# Nanobody design against NrdR

A tyrosine on a helix, with phenylalanines close by, marked the site on the transcriptional repressor NrdR where the starting nanobody was modelled. All structures and binding effects described here were computed, not measured.

Target sequence: MKCPYCLHEENKVIDKRNTEVNSTRRRRECLKCKKRFTTYERVESIDLVIIKKDGRREPFEKEKIRKGLIKACEKRPVSLEKIEQAVDKIEAELRKLKSKEIQSSIVGEKIMNRLKKLDKVAYVRFASVYRSFADITDFQKELRDLTKGGNKK

Starting nanobody: EVQLVESGGGLVQAGGSLRLSCAASGRSISDFGLGWFRQAPGKERTFVARINWFLEDTYYADSVKGRFTISRDNAKNTVYLQMNSLKPEDTAIYYCAAKGLDSGDKLKIYWGQGTQVTVSS

The predicted pose of the binder on its target:
């Protein structure tokens, strides 16, 4: 790696920190000019592609998942910290799949599974708009099951 | 409560195009799964297309796939159905639908009154 000031290729790492975005931040010092610079090291990630039901292909955008979870949890007792943890877990699960092309239905199902663990009302809000119009009977059965959390039945 | 009003229907020749609009009032369309249904004379109401607010996922009946496109404009609180390469079999009353929770957290489907589309051969 060349120094950005003098192009000398030898440097030493003087500080190392892990970042929240799954990368390593390193402070380096050039062995020739002694000037310091910062580098980031991360695993080369293959961009994920979301395949929509209508056949369209769109790049994966983590922010869309985050916005969806925030909207579903509006006015619910779910911290932004827990929402961000759920976003990270969903992304990790998607990247563990062997294909870089992901059906959008898989993304929706992973969000519903996380919401079910975070807050039952938030789950219901998301599922009510995400599921097809034909699923209403099956969804009503599921709503009864969710309301049994503290009830006998 | 949400009210839905369809517009843009009419008579069109086979192979032509038409754009339906569904204006919502009372609540934001961003709170709903949105869809279009149609009912031909003497037939039951059938699914045409839907879109949800998450990932803007779109779904189409096989008979319209590749010809129809559902979209939405949150700023205008309106959902659209662009209909291309129309066929006489597309003749129907087209209904806008919104699925979501009411003020009592009950799952409900809201319907518009429909707009007539007639495709002549």
């Amino acid at each position: 790696m060349k120094c950005p000031y003098c192009l000398h290729e030898e440097n030493k790492v003087i500080d190392k920190r892990n970042t929240e975005v799954n990368s390593t931040r390193r402070r380096r010092e050039c062995l020739k000019c002694k000037k310091r610079f910062t580098t980031y090291e991360r695993v080369e990630s293959i961009d994920l592609v979301i395949i929509k039901k209508d056949g369209r292909r769109e790049p994966f955008e983590k922010e869309k998942i985050r916005k969806g979870l925030i909207k579903a949890c509006e006015k619910r007792p779910v911290s932004l910290e827990k929402i961000e943890q759920a976003v990270d877990k969903i992304e990790a699960e998607l990247r563990k799949l062997k294909s870089k092309e992901i059906q959008s239905s898989i993304v929706g199902e992973k969000i519903m599974n996380r919401l079910k663990k975070l807050d039952k009302v938030a789950y219901v809000r998301f599922a009510s708009v995400y599921r097809s119009f034909a699923d209403i009977t099956d969804f009503q059965k599921e709503l009864r099951d969710l309301t049994k959390g503290g009830n006998k039945k | 409560e949400v009210q839905l009003v369809e517009s843009g229907g009419g008579l069109v020749q086979a192979g032509g195009s038409l754009r339906l609009s569904c204006a919502a009032s009372g609540r934001s369309i961003s709170d709903f799964g949105l869809g279009w249904f149609r009912q031909a004379p003497g037939k039951e109401r059938t699914f045409v297309a839907r879109i949800n607010w998450f990932l803007e996922d779109t779904y189409y009946a096989d008979s319209v796939k590749g010809r129809f496109t559902i979209s939405r404009d949150n700023a205008k609180n309106t959902v659209y159905l662009q209909m291309n390469s129309l066929k006489p079999e597309d003749t129907a009353i087209y209904y806008c639908a919104a699925k979501g929770l009411d003020s009592g957290d009950k799952l409900k489907i809201y319907w518009g009154q429909g707009t007539q589309v007639t495709v002549s051969s």

Numbering runs sequentially along each chain rather than following an antibody scheme. All mutations were in the binder.

Trial 1. S30Y+D31H+L101Q changed CDR1 and CDR3. Ser30 grazed the target's Lys71, Asp31 formed a salt bridge with it, and Leu101 lay against the target's Val124 and Arg125. With these mutations, the complex was predicted to be less stable. No reliable pose emerged, though losing both a charge pair and a nonpolar contact may have contributed.

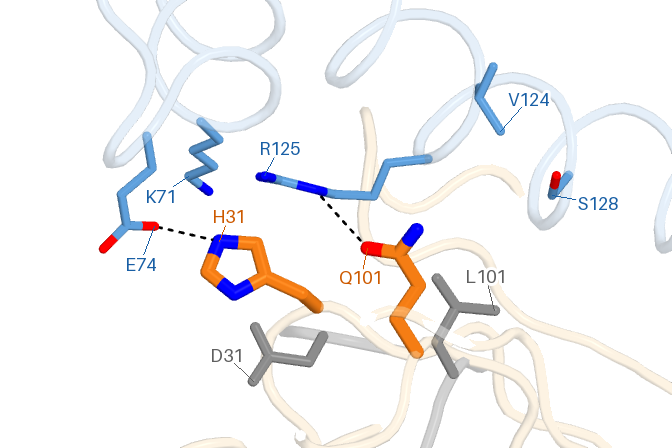
L101Q and D31H near target Lys71, Val124 and Arg125, with old side chains gray, new ones orange and target residues blue. The close-ups each come from a single predicted structure, whose polar contacts are dashed; the text follows the consensus of the predictions, so the two can differ.

Trial 2. G33L+W53D altered CDR1's Gly33, at the edge of the target's Val129 and Phe133, and CDR2's Trp53, which rested on the target's Gly68, Lys71, Phe126 and Val129. The predicted result was a setback. The binder could not be placed with confidence; a small charged side chain probably suited this largely nonpolar patch poorly.

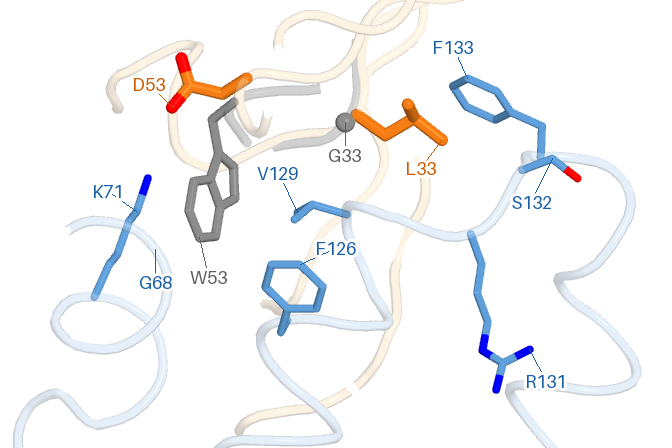
G33L and W53D with target Gly68, Lys71, Phe126, Val129 and Phe133.

Trial 3. L34Q+W53Y replaced CDR1's Leu34, which only brushed the target's Phe133, and the same Trp53. Introducing them gave tighter predicted binding, and this became the best design so far. The pose shifted: Tyr53 sat against the target's Phe126, Val129, Tyr130 and Phe133, while Gln34 made no lasting contact. The smaller ring may have fitted this aromatic cluster better, although neither mutation was tested alone.

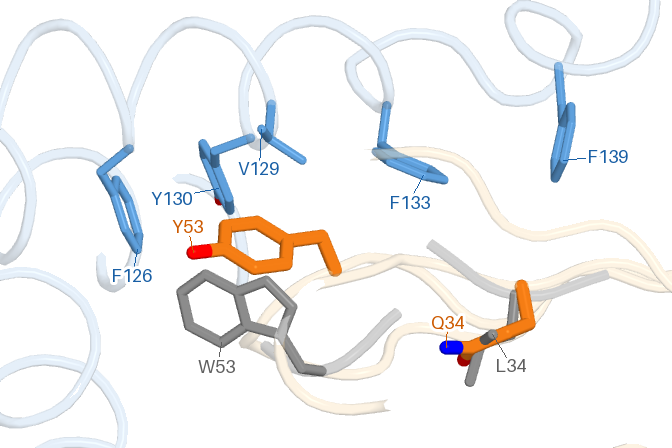
W53Y and L34Q with target Phe126, Val129, Tyr130 and Phe133, the old binder laid onto the new pose.

Trial 4. F32A+Y53W+T58A changed CDR1's Phe32, which had no stable target contact, Tyr53 in the aromatic cluster, and CDR2's Thr58, hydrogen-bonded to the target's Arg56. The modelled complex was far less stable. The pose moved, and Trp53 returned to the target's Gly68 and Lys71, leaving Tyr130 and Phe133. Ala58 had no hydroxyl to offer, so both aromatic and polar losses could have mattered.

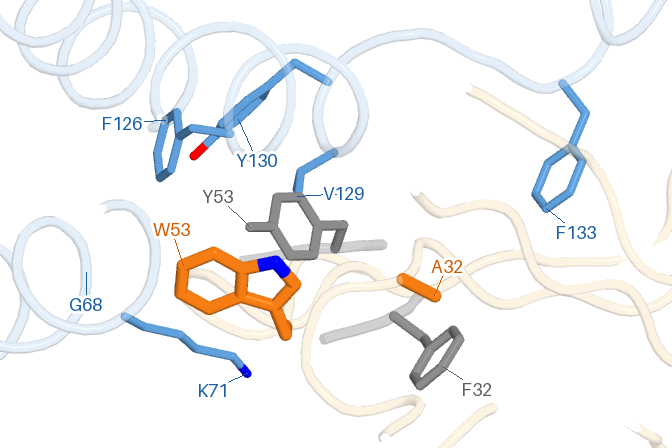
Y53W and F32A with target Gly68, Lys71, Phe126, Tyr130 and Phe133.

Trial 5. G35I+L55W+D105W touched all three CDRs. Gly35 skimmed the target's Phe139. Leu55 met the target's Val107 and Tyr130, with backbone hydrogen bonds to Lys52 and Lys64, and Asp105 formed a salt bridge with the target's Arg125. The prediction was a large improvement, making this the best design so far. In a shifted pose, Trp55 added packing against the target's Ile50, Lys64 and Ser104 and a hydrogen bond to Tyr130, plausibly because an indole offers both a broad face and a donor. Trp105 lay against the target's Arg125, Ile35 made no consistent contact, and framework Arg45 gained a backbone hydrogen bond to the target's Gln140.

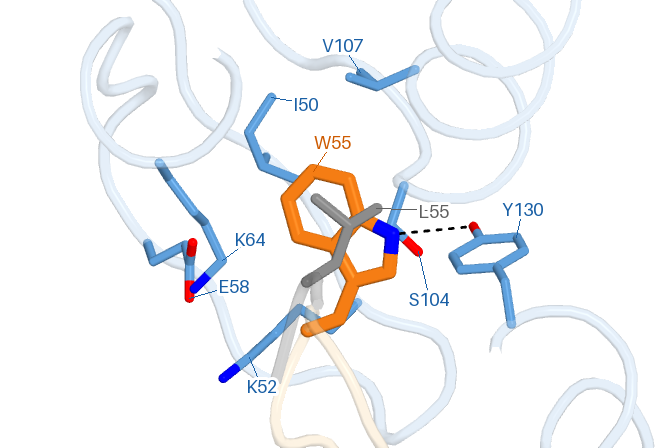
L55W with target Ile50, Lys52, Lys64, Ser104, Val107 and Tyr130.

Trial 6. W55L+E56D+W105D reverted both new tryptophans and shortened CDR2's Glu56, which had a backbone hydrogen bond to the target's Arg56. Much looser binding was predicted. Asp56 and Asp105 formed salt bridges with the target's Lys64 and Arg125, respectively, but Leu55 lacked the indole's wider packing and its bond to the target's Tyr130. The charge pairs apparently did not compensate.

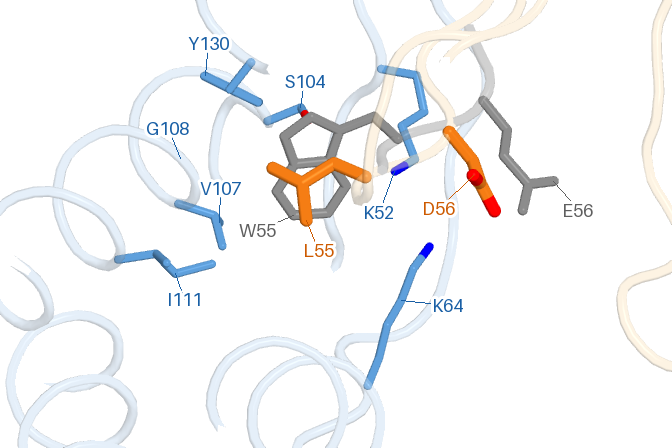
W55L and E56D with target Lys52, Lys64, Val107 and Tyr130.

Trial 7. F54I+I109A replaced CDR2's Phe54, nestled against the target's Lys64, Ile111, Phe126 and Tyr130, and CDR3's Ile109, which touched the target's Leu146. The complex was expected to be far less stable. No dependable pose was found. Both mutations reduced nonpolar bulk, and a branched chain may have been a poor substitute for a flat ring.

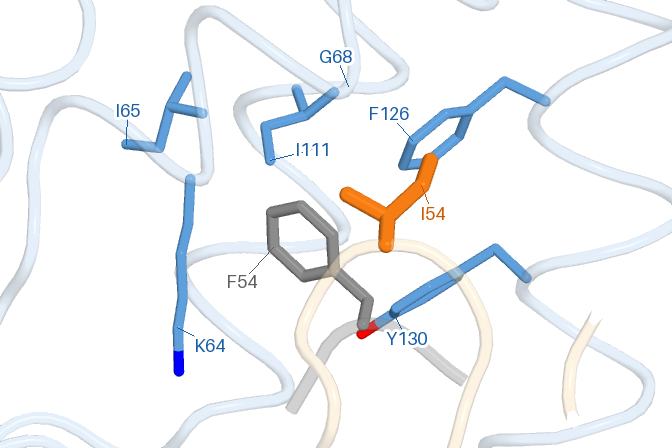
F54I with target Lys64, Ile111, Phe126 and Tyr130.

Trial 8. N52W+E56D changed CDR2's Asn52, which lay against the target's Phe133 and hydrogen-bonded to its backbone, and Glu56, beside the target's Arg56. The computed outcome was a major setback. The pose shifted, and Trp52 still touched the target's Phe133 but without the hydrogen bond, while Asp56 only grazed the target's Lys52. Tyr53 lost the target's Val129 and Tyr130, suggesting that the added bulk displaced the loop.

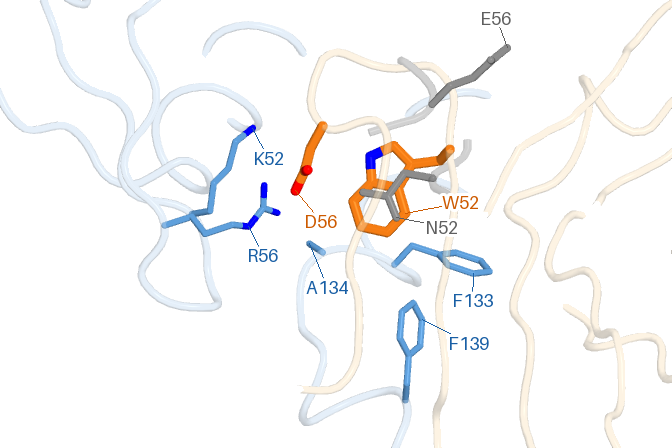
N52W and E56D with target Lys52, Arg56 and Phe133, the old binder laid onto the new pose.

Trial 9. N52F+K99H+L107Y replaced Asn52, at the target's Phe133, and two CDR3 residues. Lys99 touched that phenylalanine, hydrogen-bonded to the backbone of the target's Ser132 and paired with Glu142; Leu107 met the target's Val129. Predicted binding was much looser. In an altered pose, Phe52 entered the aromatic cluster and Tyr53 lost the target's Phe126. His99 lay against the target's Phe133 and Phe139, and Tyr107 against Ser132. The extra rings seemingly could not replace the lost polar bonds, which included Asp31's salt bridge.

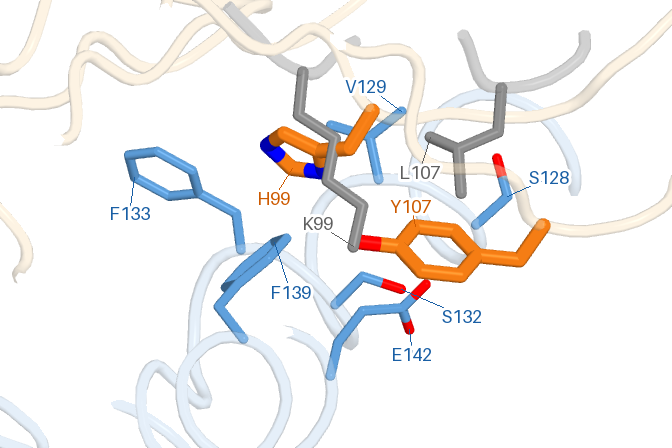
K99H and L107Y with target Val129, Ser132, Phe133, Phe139 and Glu142.

Trial 10. D31Y+F54L+Y59F altered Asp31, paired with the target's Lys71, Phe54, against the target's Ile111, Phe126 and Tyr130, and CDR2's Tyr59, on the target's Ile136. A far less stable complex was predicted, and the pose was uncertain. As in trial 7, position 54 had lost its ring, but the accompanying mutations left the cause open.

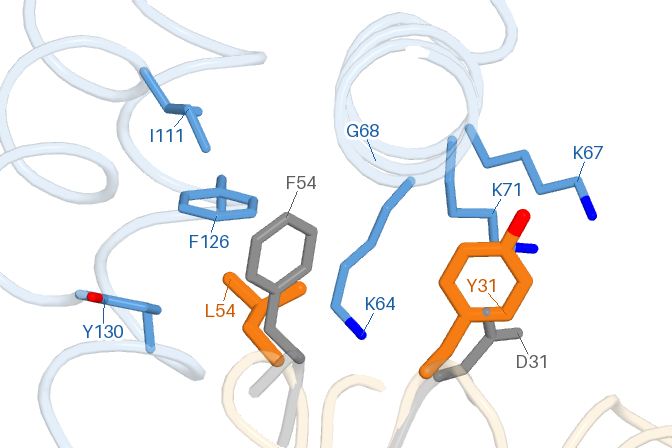
F54L and D31Y with target Lys71, Ile111, Phe126 and Tyr130, the variant laid onto the earlier design's pose.

Trial 11. D57P+L107K changed CDR2's Asp57, which rested against the target's Asp54, and Leu107, on the target's Val129. The prediction amounted to a large setback. Without a trustworthy pose, contacts could not explain it. Proline may have distorted CDR2, or lysine may have been unwelcome beside a nonpolar residue.

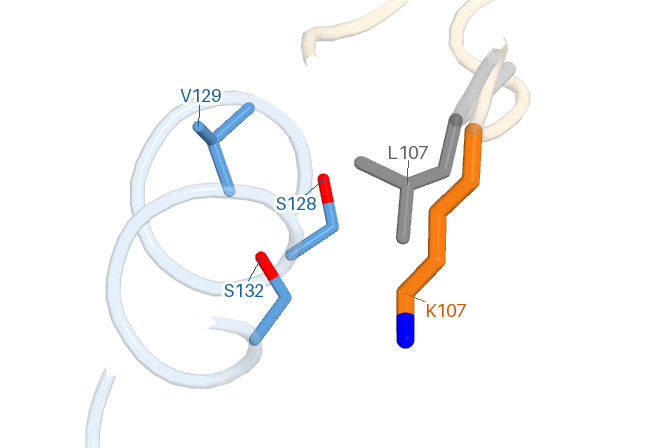
L107K with target Ser128, Val129 and Ser132, the variant laid onto the earlier design's pose.

Trial 12. N52D+W55L+E56D fell entirely within CDR2, where Asn52 bonded to the target's Phe133 backbone, Trp55 to the target's Tyr130 and Glu56 to the target's Arg56. Looser binding was predicted. Asp52 and Asp56 gained salt bridges with the target's Lys53 and Lys64, respectively, but Leu55 covered less surface and Phe54 lost the target's Lys64 and Tyr130. The drop was smaller than in trial 6, perhaps because Trp105 remained or Asp52 helped.

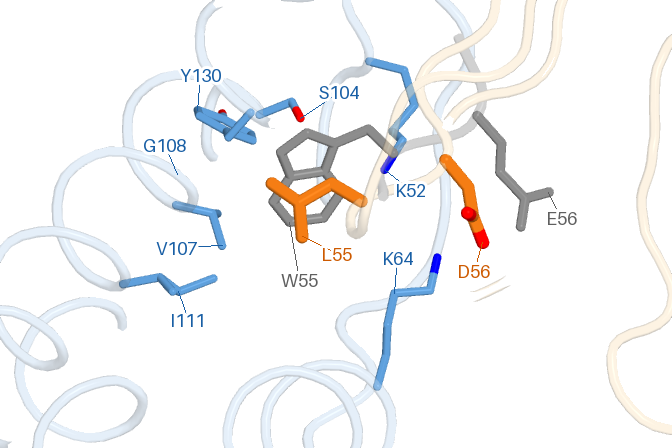
W55L and E56D with target Lys52, Lys64, Val107 and Tyr130.

Trial 13. D31I+L101W+I109T replaced Asp31, paired with the target's Lys71, Leu101, on the target's Arg125 and Val129, and Ile109, on the target's Leu146. The computed complex was far less stable. Trp101 spread onto the target's Val124 and Ser128, and Thr109 hydrogen-bonded to the target's Glu142. These gains were probably outweighed by losing the Lys71 salt bridge, the Leu146 contact and the binder's hydrogen bonds to the target's Ser132 and Gln140.

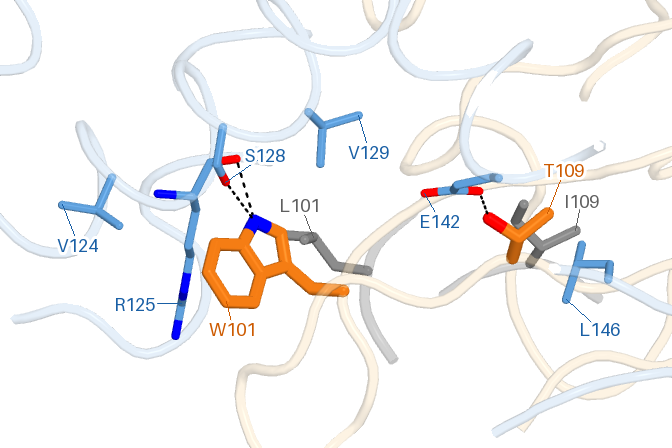
L101W and I109T with target Val124, Arg125, Ser128, Glu142 and Leu146.

Trial 14. W55L+W105D reverted Trp55, which stretched from the target's Ile50 to Tyr130, and Trp105, on the target's Arg125, while keeping Ile35. A major setback was predicted. Asp105 regained its salt bridge, but Leu55 covered less of the target and Phe54 again lost the target's Lys64 and Tyr130. Ile35 alone therefore seemed unable to account for the gain in trial 5, pointing to one or both tryptophans.

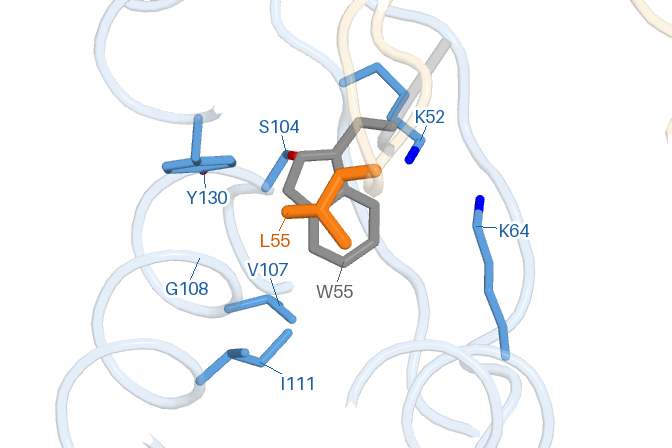
W55L with target Lys52, Lys64, Ser104, Val107 and Tyr130.

Trial 15. Y53W+G100A enlarged Tyr53, in the target's aromatic cluster, and CDR3's Gly100, just within reach of the target's Val129. The modelled binding was much looser, and no pose was convincing. Together with trials 3 and 4, this suggested that tyrosine suited position 53 better than tryptophan, although the new methyl at 100 might also have caused crowding.

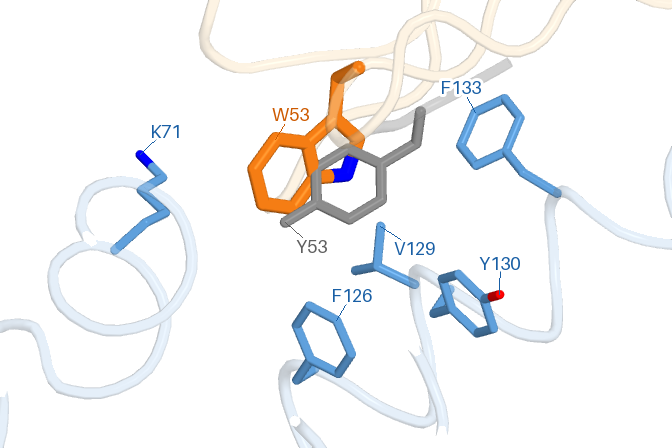
Y53W with target Phe126, Val129, Tyr130 and Phe133.

Trial 16. D31L+D57E+L107T changed Asp31, Asp57 and Leu107, which met the target's Lys71, Asp54 and Val129, respectively. The complex was predicted to be far less stable. Leu31 still touched the target's Lys71 but could not pair with its charge. Glu57 extended to the target's Lys52 and Lys53, while Thr107 left Val129 and only brushed Ser128. The lost salt bridge and nonpolar contact were plausible causes.

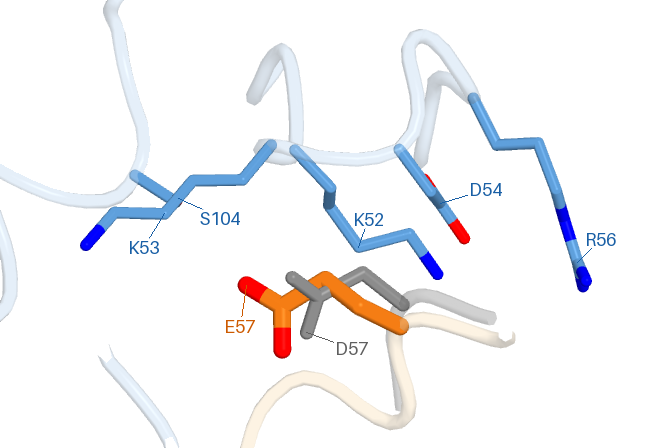
D57E with target Lys52, Lys53 and Asp54.

The best design overall came from trial 5 and carried L34Q+G35I+W53Y+L55W+D105W. It was predicted to bind far better than the starting nanobody, with a confidently modelled interface.

Final nanobody: EVQLVESGGGLVQAGGSLRLSCAASGRSISDFGQIWFRQAPGKERTFVARINYFWEDTYYADSVKGRFTISRDNAKNTVYLQMNSLKPEDTAIYYCAAKGLDSGWKLKIYWGQGTQVTVSS

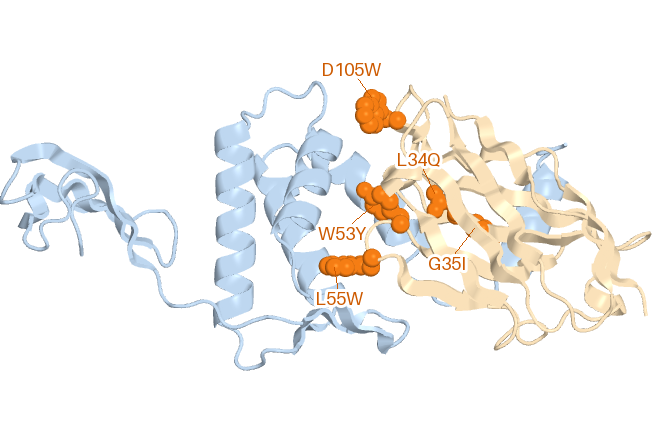
The whole final complex, with the target pale blue, the binder pale orange and side chains that differ from the start as orange spheres.

The predictions favored a run of aromatic CDR2 residues around the target's Tyr130: tyrosine at binder position 53 facing Phe126, Val129 and Phe133, phenylalanine at 54 reaching Ile111, and tryptophan at 55 for broad packing and a hydrogen bond. Around this core, they favored a small polar residue at 52, aspartate at 31 for the target's Lys71, and lysine at 99 for the target's Ser132 and Glu142. Nonpolar CDR3 side chains at 101, 105, 107 and 109 covered the target's Arg125, Val129 and Leu146, while framework Phe37, Arg45, Phe47 and Trp111 met the target's Phe139, Gln140 and Leu143.

The predictions argued against rings at 52, tryptophan or aspartate at 53, aliphatic residues at 54 or 55, losing the charge at 31, and exchanging packing for extra salt bridges. Because every trial combined mutations, each single-position preference remained an inference.